Minibinder design against a stress-response A/B barrel domain-containing protein

The target was a stress-response A/B barrel domain-containing protein from Actinomycetes.

Target sequence: MIYHGNRFTFRPGVPREQLDQALESLRNQGRAIPSVRSFVVGRDHGGEFEWGATFVIDDLDGYWEYLVHPSHLHTDRVGLPLVDRFESFDITDDPDPEFGAKVAALHRRRFESDPELTALITGLGSYTGSGAPAPRQG

Starting binder sequence: MSRRRNRRGRPLTPEERQAALEELSEFIDIDKEEVAAGKITEEQFQAAVKLYRKATFEYLALTGPANKEEREALRRLIQ

Modelled complex:
Amino acid sequence: MIYHGNRFTFRPGVPREQLDQALESLRNQGRAIPSVRSFVVGRDHGGEFEWGATFVIDDLDGYWEYLVHPSHLHTDRVGLPLVDRFESFDITDDPDPEFGAKVAALHRRRFESDPELTALITGLGSYTGSGAPAPRQG
Amino acid sequence: MSRRRNRRGRPLTPEERQAALEELSEFIDIDKEEVAAGKITEEQFQAAVKLYRKATFEYLALTGPANKEEREALRRLIQ
């Protein structure tokens, strides 16, 4: 079982209508993506971020289905331009010591296959954590 | 080369595959309204449509290559 999530803070001055649209798109992921068992989207408490989401997914096959689903891409398009700081996390009971590297590789595969998506993530003020892109090679 | 299907991935039902095509159509319609409202440019819209189509093809391919009808539907929705 994988608890995949994000923590984020919106840029100053983003209109309320756009924030609400981005949050609703994020909730749509949880309702529309078949590999998501349950989800939460709301305020993040106790840390440096303002908002967060968590999606429960069975395994890495379901994770890839989530990553490539058009509802996830829609959230990236409408949401990422509004976001300043972005962190991803993946908490799992999978004992594989390579789990984190496999998650990073799935995200890298998605970004490298999509120059337009890569442009969206380079607009973030910061992007850290389990899904963050690897440094460019050579 | 065609994308290899993971043996652990569950097959999508015909309903789930159809729902992915319907969501693509909905996202395209939403983005057309954003162009009309001046929230995005026509160029940004065309870039988004390319991403949605590619994402939908990759999603369908995880459980089997997109069949001829699905490929035609994706082509029609974008045109």
């Amino acid at each position: 079982m994988i608890y995949h999530g994000n923590r984020f803070t919106f840029r100053p001055g983003v209109p309320r209508e756009q924030l609400d649209q981005a949050l609703e798109s994020l909730r749509n992921q949880g309702r529309a993506i078949p590999s998501v068992r349950s989800f939460v989207v709301g305020r993040d408490h106790g840390g440096e971020f303002e908002w967060g989401a968590t999606f429960v997914i069975d395994d890495l096959d379901g994770y890839w289905e989530y990553l490539v689903h058009p509802s996830h891409l829609h959230t990236d398009r409408v949401g990422l331009p509004l976001v300043d700081r972005f962190e991803s996390f993946d908490i799992t009971d999978d004992p594989d010591p390579e789990f984190g590297a496999k998650v990073a590789a799935l995200h890298r595969r998605r970004f490298e296959s999509d120059p337009e998506l890569t442009a969206l993530i380079t607009g973030l003020g910061s992007y850290t954590g389990s899904g963050a892109p690897a440094p460019r090679q050579g | 080369m065609s994308r290899r299907r993971n043996r652990r991935g569950r097959p999508l039902t015909p309903e789930e595959r159809q729902a992915a095509l319907e969501e693509l159509s909905e996202f395209i319609d939403i983005d057309k309204e954003e162009v009309a409202a001046g929230k995005i440019t026509e160029e940004q819209f065309q870039a988004a449509v390319k991403l949605y189509r590619k994402a939908t093809f990759e999603y369908l391919a995880l459980t089997g290559p997109a069949n001829k009808e699905e490929r035609e539907a994706l082509r029609r929705l974008i045109q």

Nothing was measured at the bench; all structures and effects on binding were model predictions.

The first step changed binder L to Y at position 62, in helix 2. Predicted binding was essentially unchanged. Neither version could be placed reliably on the target, and the starting design remained the parent sequence.

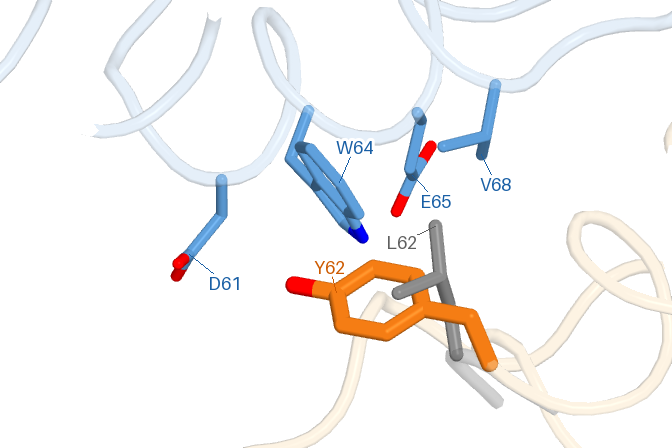
L to Y at position 62, with the old side chain gray, the new one orange, and target D61, W64, E65 and V68 blue. Dashes in these pictures mark polar contacts in a single prediction; only those that persist from model to model count as bonds in the text.

Step 2 combined E to N at position 23 and F to Q at position 27 (helix 1) with K to R at position 50 (helix 2). Computed binding went down. There was still no dependable interface to explain why, and the mutations were dropped.

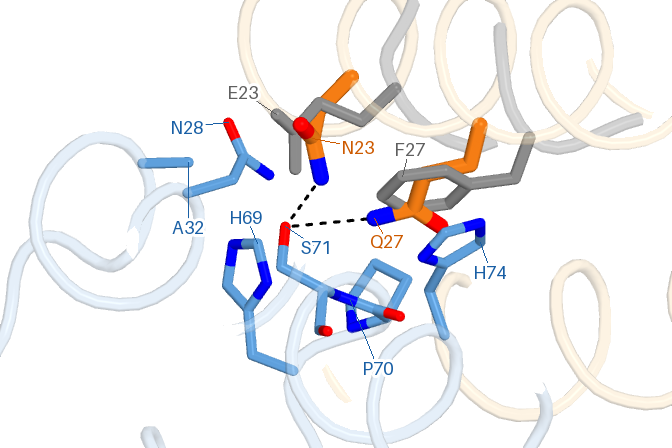
F to Q at position 27 and E to N at position 23, with target N28, A32, P70 and H74.

Step 3 tried A to L at position 20 and E to I at position 34, both in helix 1, with L to S at position 62. Predicted binding stayed about level. The binder's placement remained uncertain, and the parent sequence was retained.

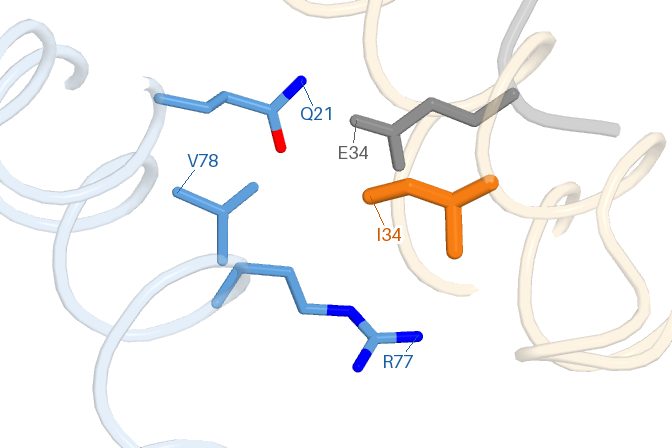
E to I at position 34, with target Q21, R77 and V78.

Step 4, A to S at position 48 in helix 2, left computed binding about the same. The added hydroxyl brought no defined binding mode and was not kept.

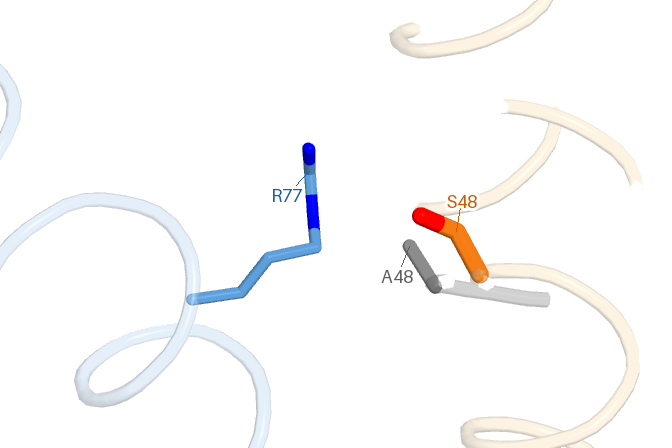
A to S at position 48, beside target R77.

Step 5 made two loop mutations, K to Y at position 39 and G to A at position 64, plus K to L at position 50. Predicted binding was greatly improved, and all three entered the parent sequence. The binder now took a definite position, with its Y39 lying against target P15 and Q18 and hydrogen bonding to target E17. Binder L50 and A64 made no consistent contact. Tyrosine, offering both a flat ring and a hydroxyl, was a plausible anchor, although its effect was not isolated.

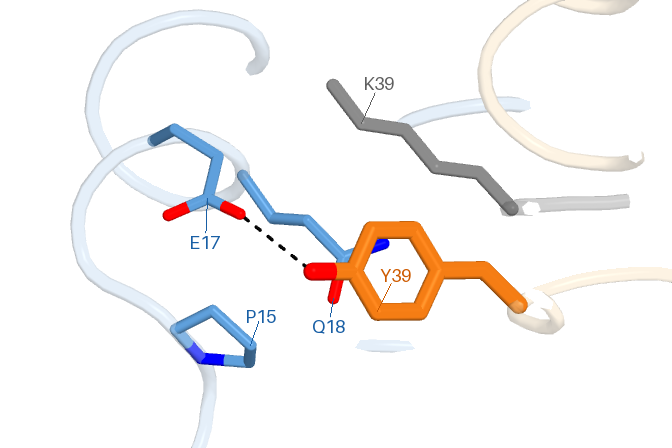
K to Y at position 39, with target P15, E17 and Q18.

Step 6 introduced F to R at position 27 and A to R at position 48. The calculation strongly disfavored the pair, which was discarded. Binder F27 had rested on target P70, S71 and H74, and binder A48 on target R77; the variant had no reliable placement. Losing an aromatic surface and putting positive charge beside R77 could both have contributed.

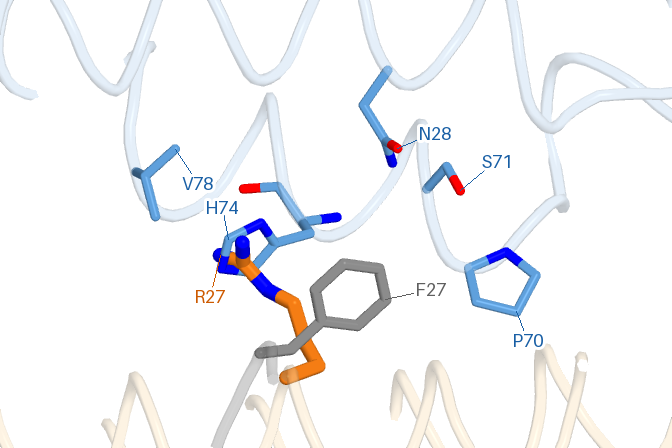
F to R at position 27, overlaid on the parent's pose, with target P70, S71 and H74.

Step 7 changed N to R at position 6 (a loop), Y to R at position 39 and Y to L at position 52 (helix 2). Computed binding fell sharply, and none was kept. Binder N6 had no regular partner, but binder Y52 had lain against target L73, H74 and R77, hydrogen bonding to the last. Removing two interface tyrosines probably explained why the complex became ill defined.

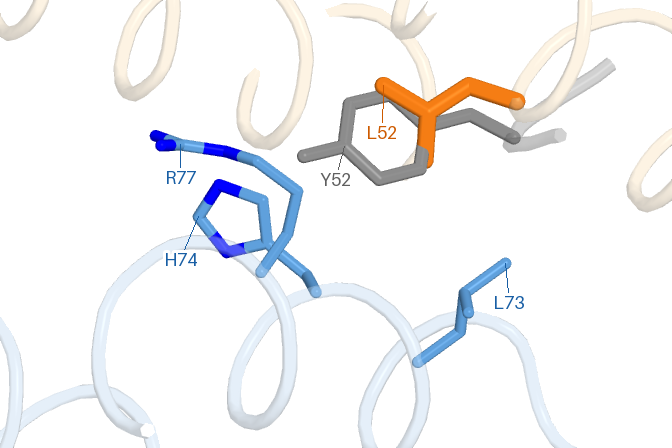
Y to L at position 52, overlaid on the parent's pose, with target L73, H74 and R77.

Step 8 was E to L at position 23. The modelled interaction got stronger, and the mutation was carried forward. The glutamate had hydrogen bonded to target N28, whereas leucine only grazed target N28, A32 and H69. Binder Y39 also gained packing against target E17. A nonpolar side chain may have suited this spot because partly burying a charge can cost more than a hydrogen bond repays.

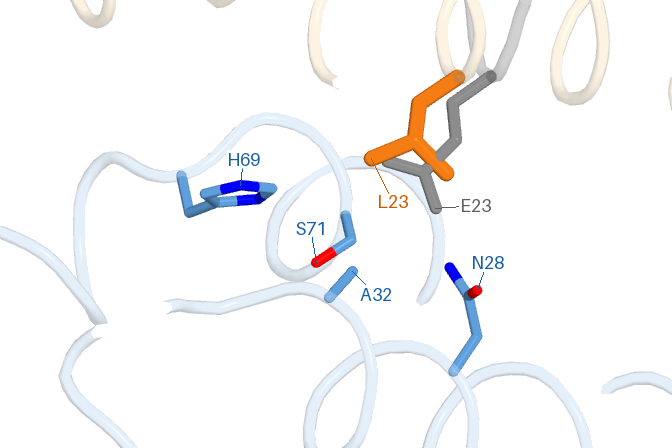
E to L at position 23, with target N28, A32, H69 and S71.

Step 9 paired T to L at position 63 (helix 2) with I to V at position 78 (helix 3). Predicted binding was improved, and both joined the parent sequence. Neither position touched the target consistently, before or after. Elsewhere, binder L23 settled against target A32 and binder L62 against target W64, while binder E16 left target P34 and binder L51 left target L73. The benefit was presumably indirect, perhaps through adjusted helix packing.

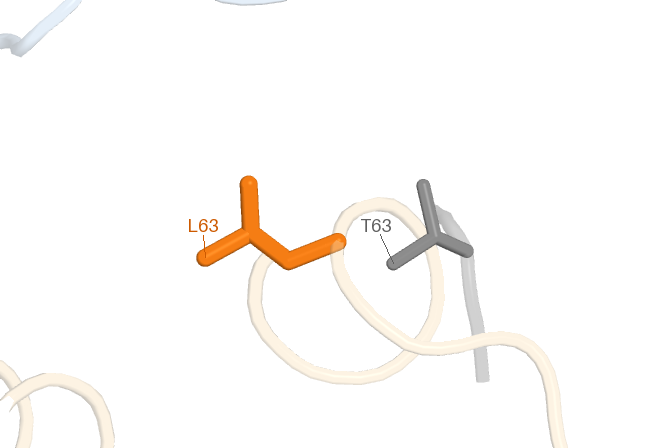
T to L at position 63, with no target residue near enough to show.

Step 10 made E to P at position 34, Y to R at position 39 and L to T at position 63. Predicted binding was much weaker, so the parent sequence stood. Binder E34 had formed a hydrogen bond with target Q21 and a salt bridge with target R77. Proline can supply neither and tends to break helices, which, along with removal of binder Y39, may explain why no clear binding mode remained.

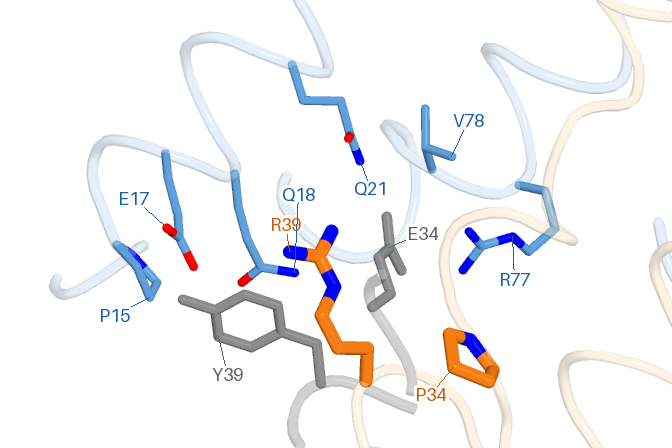
Y to R at position 39 and E to P at position 34, overlaid on the parent's pose, with target P15, E17, Q21 and R77.

Step 11 combined F to Y at position 27, I to T at position 40 (a loop) and L to G at position 51 (helix 2). Computed binding dropped steeply, and the set was rejected. Binder Y27 kept the ring's contacts and added a hydrogen bond to target N28. However, binder position 40 lost its light touch on target R77, and position 51 gave up target E116, merely brushing target L73. The binder shifted, pulling its L23 and I30 off their partners. The lost packing apparently outweighed the new bond.

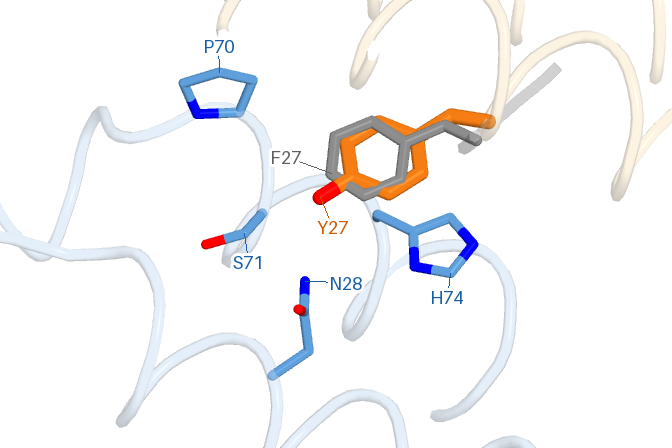
F to Y at position 27, with target N28, P70, S71 and H74.

Step 12 tried I to L at position 30 (helix 1), Y to V at position 39 and Y to W at position 52. The calculation heavily disfavored them, and they were dropped. Binder I30 had sat against target Q21 and H74, but the variant could not be placed with confidence. Altered shapes around target H74, or the missing ring at binder position 39, could have been responsible.

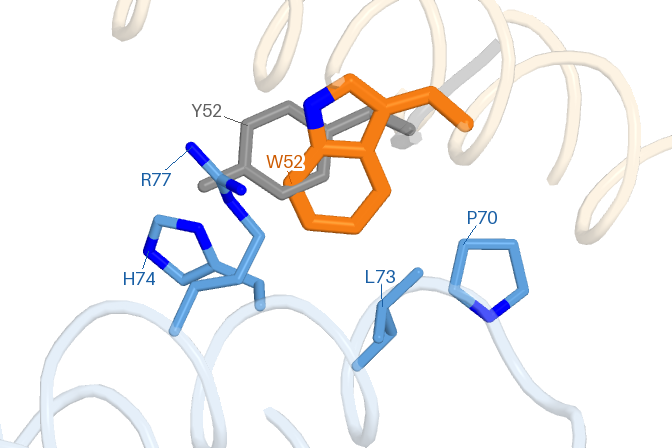
Y to W at position 52, with target P70, L73, H74 and R77.

Step 13 changed D to E at position 31 (helix 1), E to L at position 34 and L to F at position 51. The modelled interaction got much weaker, and none was retained. Binder E31 kept the aspartate's salt bridge to target R77 but lost its hydrogen bond to target H74, while binder L34 only skimmed target Q21 and V78. Binder Y52 switched its hydrogen bond from target R77 to H74. Binder F51 spread across target L73, R77, D114 and E116, seemingly without compensating for the disturbed polar network.

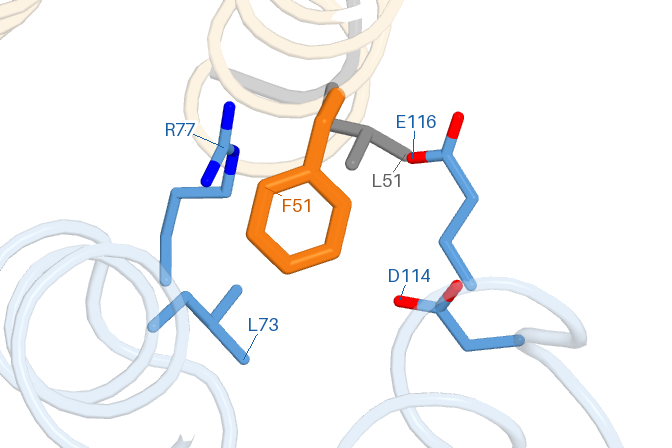
L to F at position 51, with target L73, R77, D114 and E116.

Step 14 put Y to L at position 39 together with Y to L at position 59 (helix 2). Predicted binding was greatly reduced, and both were discarded. Binder Y59 had covered target H69 and P70. No dependable interface survived, suggesting that leucine could not replace a ring against a target proline at one or both sites.

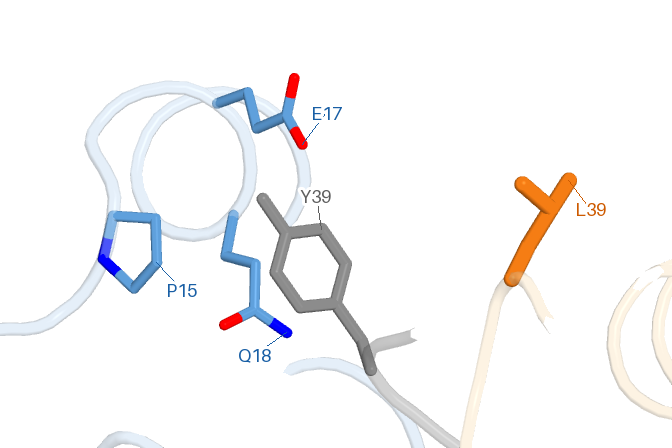
Y to L at position 39, overlaid on the parent's pose, with target P15, E17 and Q18.

Step 15 made L to V at position 23 and D to N at position 31. Computed binding went far down, leaving the parent sequence in place. The binder's position became uncertain. Valine may have been too short to reach target A32, and neutral asparagine could not preserve the salt bridge to target R77.

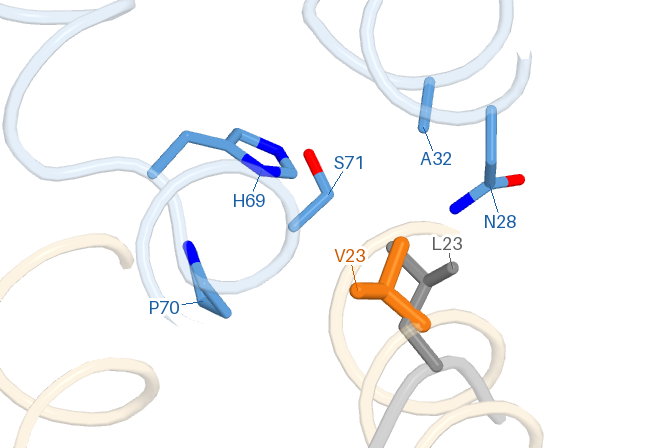
L to V at position 23, with target N28, A32 and H69.

Step 16 combined Y to F at position 39, L to M at position 51 and A to L at position 55 (helix 2). Predicted binding was far weaker, and the set was dropped. Binder F39 still met target P15 and Q18 but lost target E17, including the hydrogen bond. Binder M51 kept target E116 and added L73, position 55 moved from target P70 to L73, and binder L62 lost target E65. The missing hydroxyl and the extra bulk at position 55 were both plausible causes.

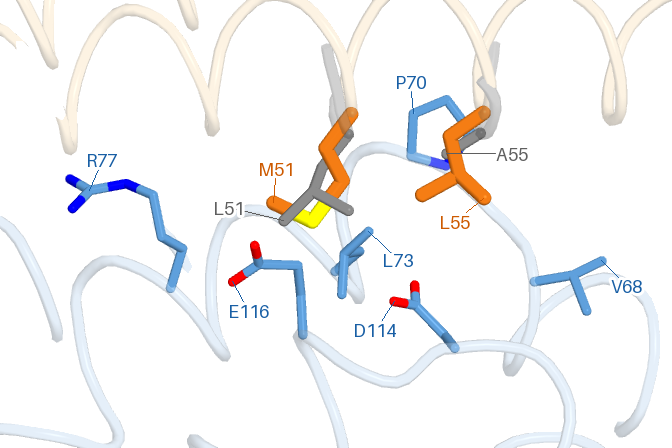
L to M at position 51 and A to L at position 55, with target P70, L73 and E116.

Step 17, E to K at position 34 with Y to F at position 59, was strongly disfavored by the calculation and not kept. The complex lost its defined arrangement. Lysine would be expected to repel target R77 where glutamate had attracted it, though the lost hydroxyl at binder position 59 may also have mattered.

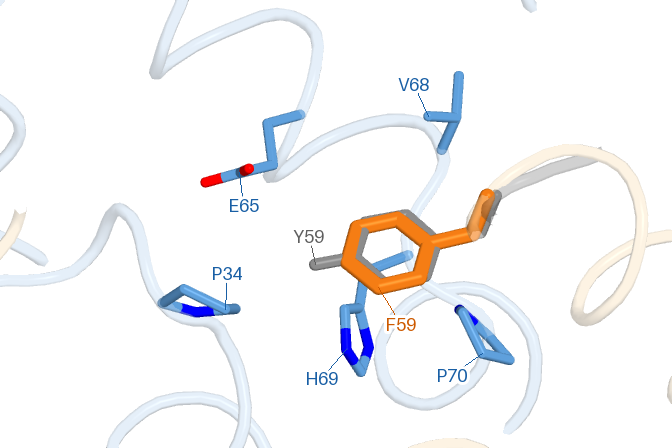
Y to F at position 59, with target E65, H69 and P70.

Step 18 made E to I at position 34 alone. Computed binding fell markedly, and the mutation was rejected. Isoleucine fitted against target Q21 and V78 but offered neither the glutamate's hydrogen bond nor its salt bridge. Binder D31 and Y52 also lost their bonds to target R77, and binder K54 its bond to the target S113 backbone, although binder Y59 gained packing and a hydrogen bond with target E65. Binder E34 thus appeared to support a wider network. The same mutation may have gone unnoticed in step 3 because there was no settled interface to disrupt.

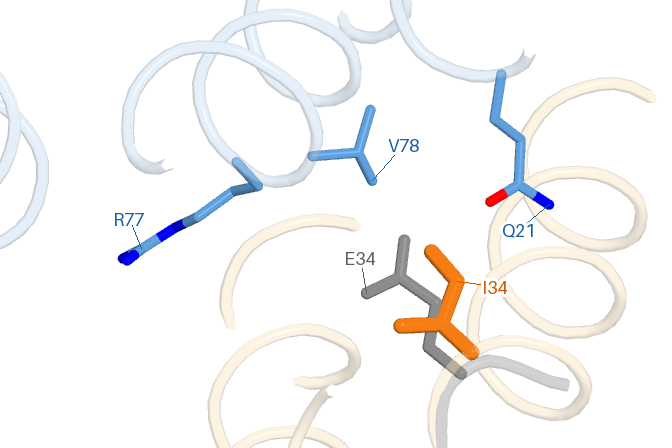
E to I at position 34, with target Q21, R77 and V78.

The best design came from step 9 and carried L23, Y39, L50, L63, A64 and V78. Its predicted binding was far stronger than that of the starting design.

Final binder sequence: MSRRRNRRGRPLTPEERQAALELLSEFIDIDKEEVAAGYITEEQFQAAVLLYRKATFEYLALLAPANKEEREALRRLVQ

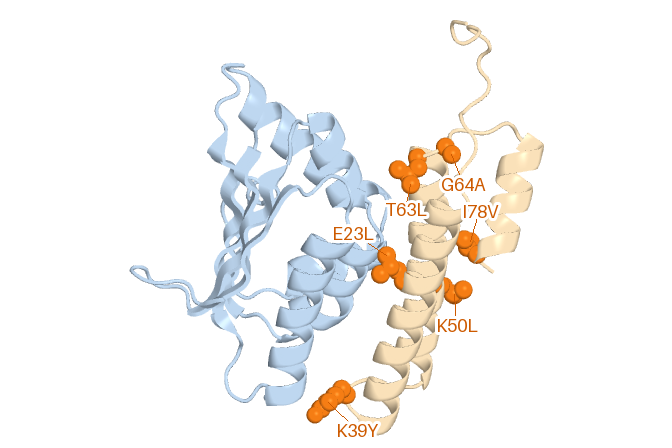
The final complex, with the target pale blue, the binder pale orange and side chains that differ from the start as orange spheres.

Overall, the predictions favored a polar network around target R77, H74 and Q21, supplied by the binder's acidic D31 and E34 and its Y52. Within that network, only E34 was tested alone. They also favored rings against the target's prolines: binder F27 and Y59 at P70, and binder Y39 at P15, with a hydrogen bond to target E17. Nonpolar binder residues completed the surface, with L23 at target A32, I30 at target Q21 and H74, L51 at target E116, and L62 at target W64 and E65. The binder's small A48 and A55 sat against target R77 and P70, respectively.

The calculation disfavored variants that removed the acids, put positive charge near target R77, replaced the interface tyrosines or swapped those alanines for bulky residues, though most of that evidence came from combined mutations. Added nonpolar contact did not rescue predicted binding when the polar network was disturbed.